Q: A tryptophan on a strand of the ribosomal silencing factor RsfS, from a Hydrogenedentes bacterium, lies against a 93-residue minibinder. These are the sequences.

Target: MLRIGTIAADYKAIDLRAYDVRDLTLIADSFVICSAASEPQFKAIANGIRDRMKKAGVRLLRSEGEPRGGWRVLDYGIVIVHIFREEARAFYDLDGLWGDAPAIDLGSSEKPER

Starting binder: SVFDEIREVLRERVDEIERENRLLSGYSGELSDGYELRFMIYRFRDGRFVVSRAGVEIDGEEVLAENVSSRDPDEFVDEIVEKMRDEIEEILS

Backbone model:
Amino acid sequence: MLRIGTIAADYKAIDLRAYDVRDLTLIADSFVICSAASEPQFKAIANGIRDRMKKAGVRLLRSEGEPRGGWRVLDYGIVIVHIFREEARAFYDLDGLWGDAPAIDLGSSEKPER
Amino acid sequence: SVFDEIREVLRERVDEIERENRLLSGYSGELSDGYELRFMIYRFRDGRFVVSRAGVEIDGEEVLAENVSSRDPDEFVDEIVEKMRDEIEEILS
């Protein structure tokens, strides 16, 4: 989960948030939700996560989404990544749906404070 | 009808979630009349299918069904369609 957050941040993902969904789902532990400001950034985030997770030996179970729809879901099993263009994020309102789930701090202990 | 198409797409995605034991299934695409349908369905731990927002865009107007949940696939799909019905009929009249 923290690896995906780091990758998304490296690609300058906007409004990057994570939620602990273990009490809400049978399969996933967490959701990661982020936005892209442009179509090239949208593709870069999605491809960057896929490539770096593959190099780390983590299998992608499923990918969903349509470029014209402005959303992509990358299903890694225990972590589900949602990548949106801004308008699509507002429409689907997943932050509203999952906002009562505990938030996960993506800036936590793997990164030295100094 | 537009309602039959919406129902069919929704039901197909619900069936996919059940058949493949998936957490979610999303959709964004055009119906046969060119109206754009969008939704993202999740399956919660307690067996409910949940959508925060499903929408269809008709001639620049967006019709929404919000906050629908049910354990029964038929009830879930029917409630979404029924929440859209009156406004869709008004636009198309």

What kind of evidence is there?

A: The structures and the effects on binding all come from computation, not measurement. Each design is compared with the parent sequence, the best one so far.

Q: Binder R45, in a loop, touches target L24, T25 and L26, with hydrogen bonds to the L24 and T25 backbone. Does R45N make a weaker binder?

A: Not weaker, just about equivalent in the prediction. Asparagine keeps the packing and the backbone-to-backbone bond with target L24, and bonds to D23 instead of T25. The positive charge seems dispensable. The parent sequence stays.

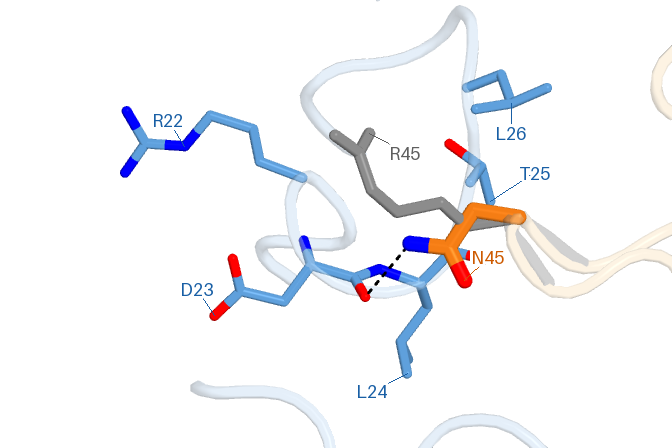
R45N beside target D23 through L26, with the old side chain gray, the new one orange and target residues blue. Only one of the repeated predictions is pictured each time, with dashes for its possible hydrogen bonds; some don't hold up in repeat predictions, and the text doesn't count them.

Q: On the binder's second strand, R38 forms a salt bridge with target E87 and rests against F91 and Y92. Assess whether R38W damages binding.

A: It does; predicted binding suffers badly, and no reliable bound arrangement emerges. Tryptophan could suit the aromatic neighbors, but it cannot pair with the glutamate's charge, and its rigid bulk may fit poorly.

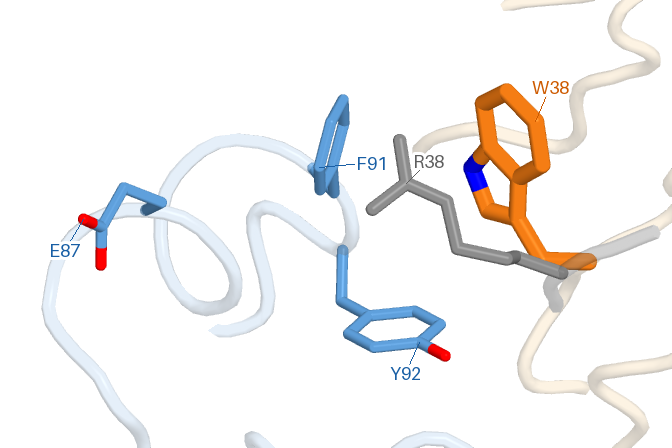
R38W with target E87, F91 and Y92.

Q: Binder M40, on the same strand, lies against target W71 and Y92. What happens with M40R?

A: Predicted binding gets much weaker, and the binder cannot be placed with confidence. Methionine is flexible and nonpolar, so the likely cost is burying a charge among those rings.

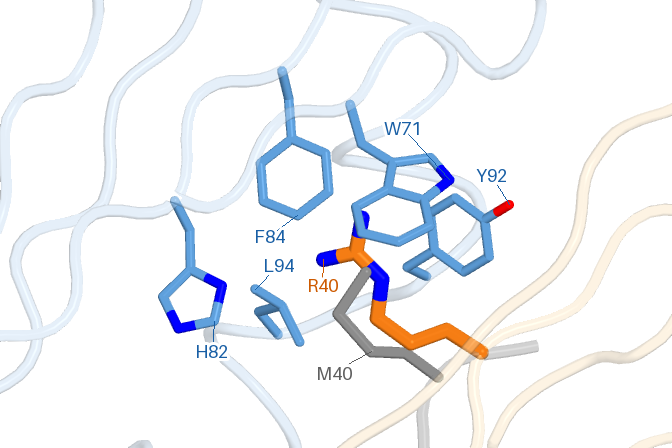
M40R near target W71, F84 and Y92.

Q: Binder G26, on the first strand, makes a backbone hydrogen bond to target E64. Does G26N reduce binding?

A: Yes, it is predicted to reduce it sharply, leaving the complex uncertain. Glycine lets a backbone approach closely, and an added side chain may obstruct that.

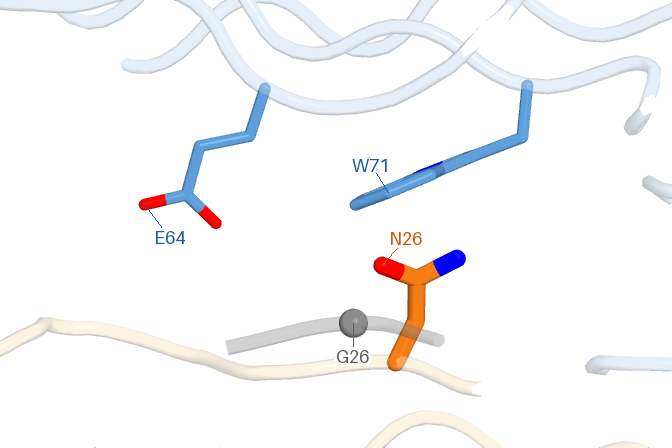
G26N near target E64 and W71.

Q: Binder Y42 sits against target F31, L94, L97 and W98 and hydrogen-bonds to H82. Is Y42I favorable?

A: It is predicted to be neutral, so the parent sequence stays. Isoleucine keeps F31, L97 and W98 but loses L94 and the hydrogen bond. Binder L24 now reaches target H82, and binder F44 reaches target L24, which may compensate.

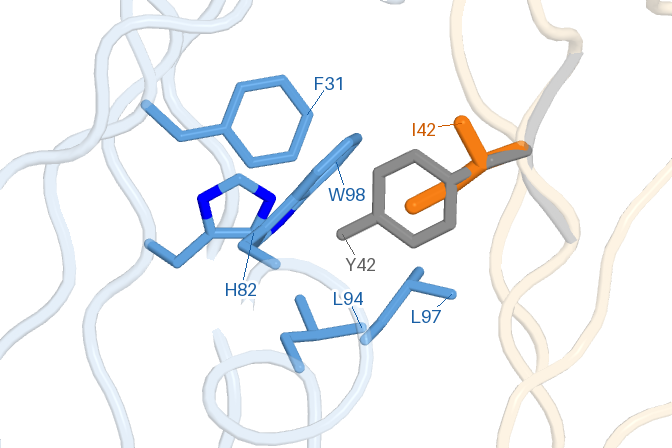
Y42I among target F31, H82, L94, L97 and W98.

Q: Back at binder G26, with its backbone bond to target E64, does G26I make a weaker binder?

A: Yes, a weaker one in the prediction, with no dependable placement. A polar and a nonpolar side chain both do worse here, which suggests limited room or a backbone shape that favors glycine.

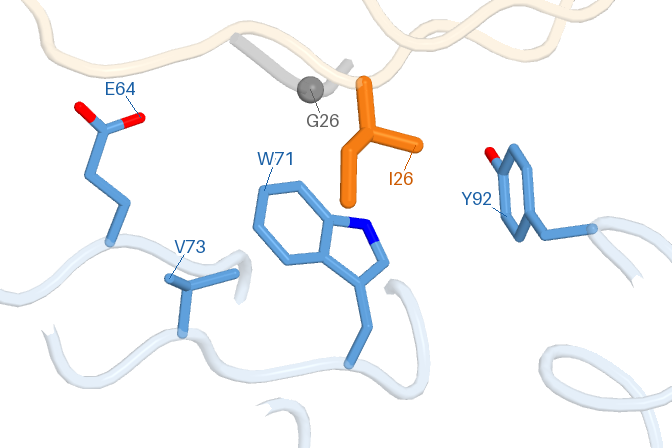
G26I near target E64, W71 and V73.

Q: Assess whether R45Q damages binding, given that arginine's contacts along target L24 to L26.

A: It doesn't; computed binding is stable, and the parent sequence is kept. Glutamine makes the same contacts as asparagine. The backbone-to-backbone bond survives with all three residues, which may explain the tolerance.

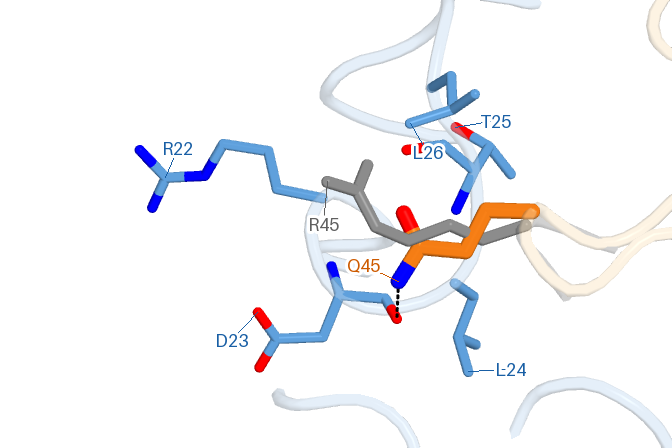
R45Q beside target D23 through L26.

Q: The binder's own L24, on its first strand, touches target V73. What happens if we go with L24K?

A: Modelled binding falls steeply, and no convincing complex forms. Leucine suits a nonpolar valine, whereas lysine would probably have to shed water from its charge with little in return.

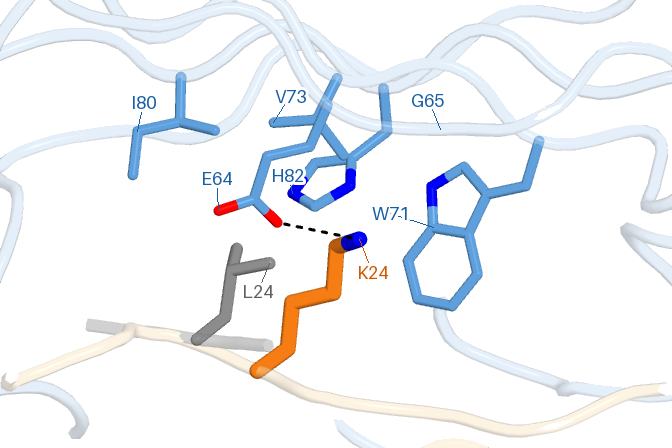
L24K near target V73, I80 and H82.

Q: Binder L23, in a loop, nestles against target T25, F31 and I80. Does L23E reduce binding?

A: No, it is predicted to increase it. Glutamate keeps I80, touches I27 and A28, and hydrogen-bonds to the backbone of both. Backbone NH groups are good partners for a carboxylate, so this target loop probably accommodates the charge. Binder L24 also gains target I80, while binder R45 loses L26. L23E joins the parent sequence.

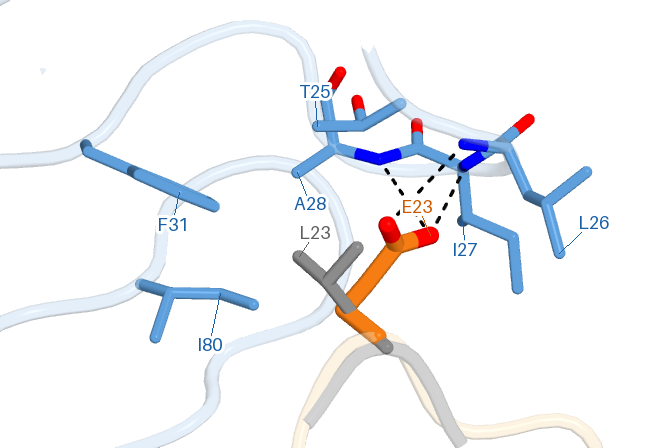
L23E with target T25, I27, A28, F31 and I80.

Q: Is R38T favorable, at the binder arginine that pairs with target E87 and leans on F91 and Y92?

A: No, it is strongly unfavorable in the prediction, and the binding geometry is unresolved. Threonine is short and neutral, so it likely supplies neither the salt bridge nor the reach across the rings.

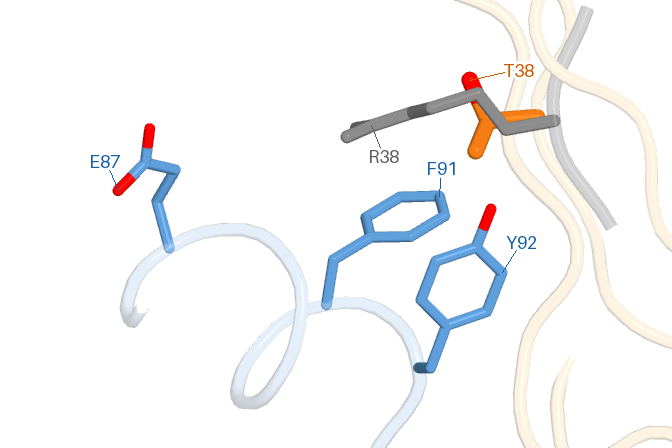
R38T with target E87, F91 and Y92.

Q: Binder S52, in a loop, touches target L97. Does S52R make a weaker binder?

A: Not weaker; it is predicted to be stronger. Arginine keeps L97 and extends to target D93, lying against it and forming a salt bridge. That added charge pair plausibly explains the gain. S52R is carried forward alongside L23E.

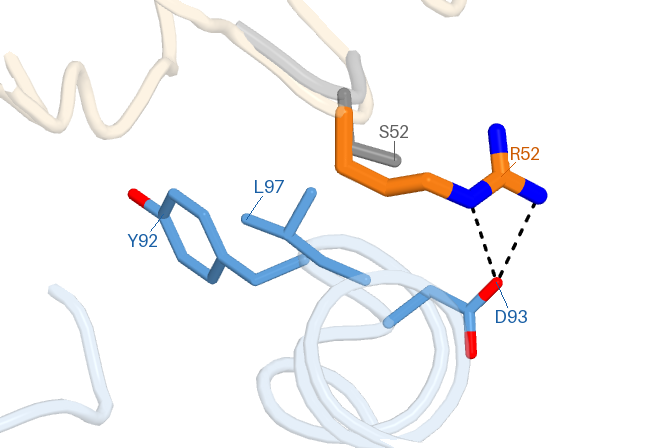
S52R with target D93 and L97.

Q: Binder V50, on the third strand, only grazes target L97. Assess whether V50L damages binding.

A: It does; predicted binding suffers greatly. Leucine makes fuller contact with L97, so the contacts don't explain the loss. Valine's greater preference for strands is one possibility.

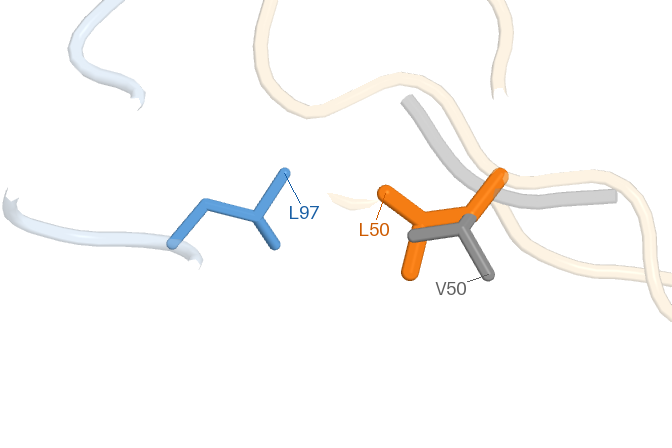
V50L next to target L97.

Q: Binder Y42 still contacts target F31, L94, L97 and W98 and bonds to H82. What happens with Y42L?

A: Predicted binding gets weaker. Like isoleucine, leucine keeps F31, L97 and W98 and gives up the rest. Binder M40 picks up target L94, but binder L24 loses I80. Since Y42I loses the H82 bond without harm, that bond alone is an unlikely explanation. Side-chain shape may matter, though the parent sequences also differ.

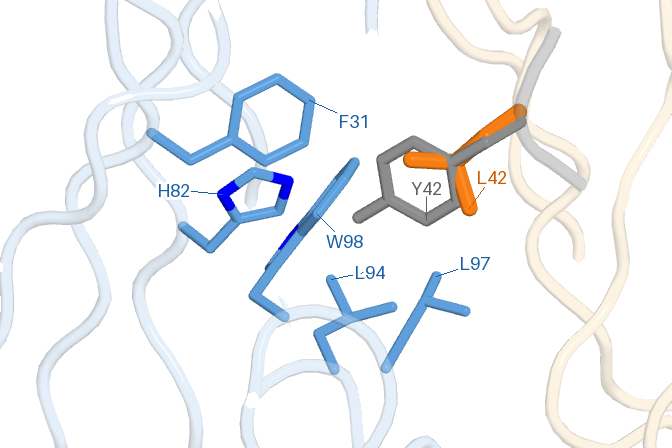
Y42L among target F31, H82, L94, L97 and W98.

Q: Does R38G, at the binder's contact with target E87, F91 and Y92, reduce binding?

A: Yes, by a large predicted margin. The salt bridge is gone and glycine hardly meets the rings. Binder E23 also loses target A28, and binder Y27 loses its backbone bond to Y92. Large, small and absent side chains all fare badly, suggesting that arginine's combination of charge and reach matters.

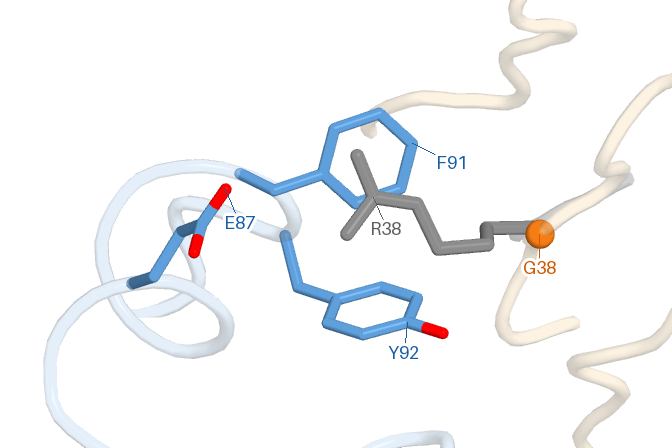
R38G with target E87, F91 and Y92.

Q: In the current parent sequence, binder M40 touches target W71, F84 and Y92. Is M40Q favorable?

A: No, it is predicted to be very unfavorable. Glutamine keeps W71 and Y92 but loses F84. The salt bridge from binder R22 to target E64 disappears, as does the bond from binder Y27 to Y92. Glutamine is close to methionine in size, so this result and M40R both point to polarity as the problem.

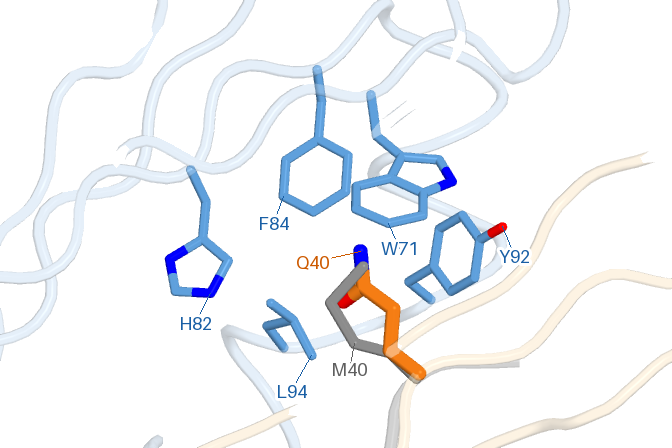
M40Q near target W71, F84 and Y92.

Q: Binder F44, on the second strand, rests on target W98. Does F44L make a weaker binder?

A: Not weaker; stronger, according to the prediction. Leucine keeps W98, while binder M40 gains target L94 and binder V50 settles against L97. The smaller side chain may let the sheet sit closer to the target's helix. F44L enters the parent sequence.

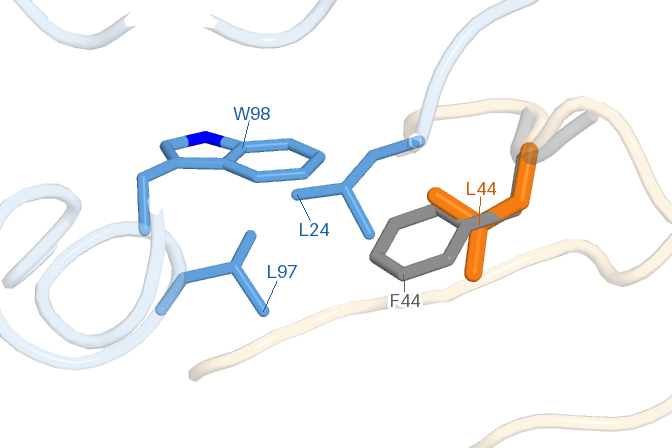
F44L near target L24, L97 and W98.

Q: Which design is best overall?

A: The one carrying L23E/F44L/S52R. It is predicted to bind far better than the starting design, with a confidently modelled interface.

Its sequence: SVFDEIREVLRERVDEIERENRELSGYSGELSDGYELRFMIYRLRDGRFVVRRAGVEIDGEEVLAENVSSRDPDEFVDEIVEKMRDEIEEILS

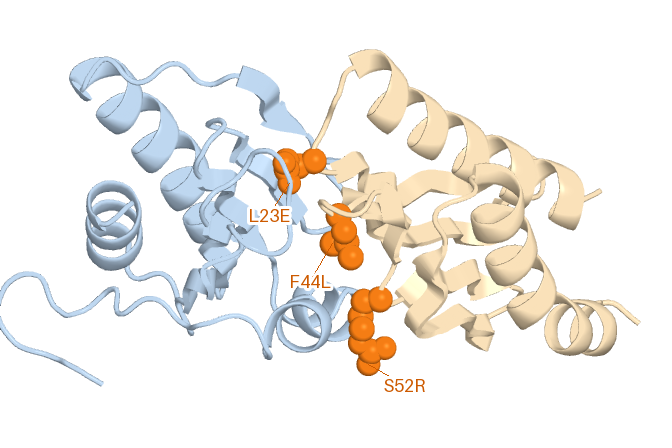
The whole final complex, with the target pale blue, the binder pale orange and the side chains that differ from the start as orange spheres.

Q: What does this target want from a binder?

A: The predictions favor a nonpolar center: binder M40 against target W71, V73, F84, Y92 and L94, and binder L24 against V73 and I80. Beside these, they favor leucine over phenylalanine at binder position 44, against W98, and valine at 50, against L97. Binder position 42 takes tyrosine, or isoleucine in the starting sequence, against F31, L97 and W98.

Charges are favored where they have partners: binder R38 with target E87, binder R52 with D93, and binder E23 with the backbone of I27 and A28. Binder position 26 prefers glycine, its backbone bonded to target E64, while 45 accepts arginine, asparagine or glutamine.

The predictions argue against replacing binder R38 or G26, putting lysine at 24, making 40 charged or polar, and using leucine at 42 or 50.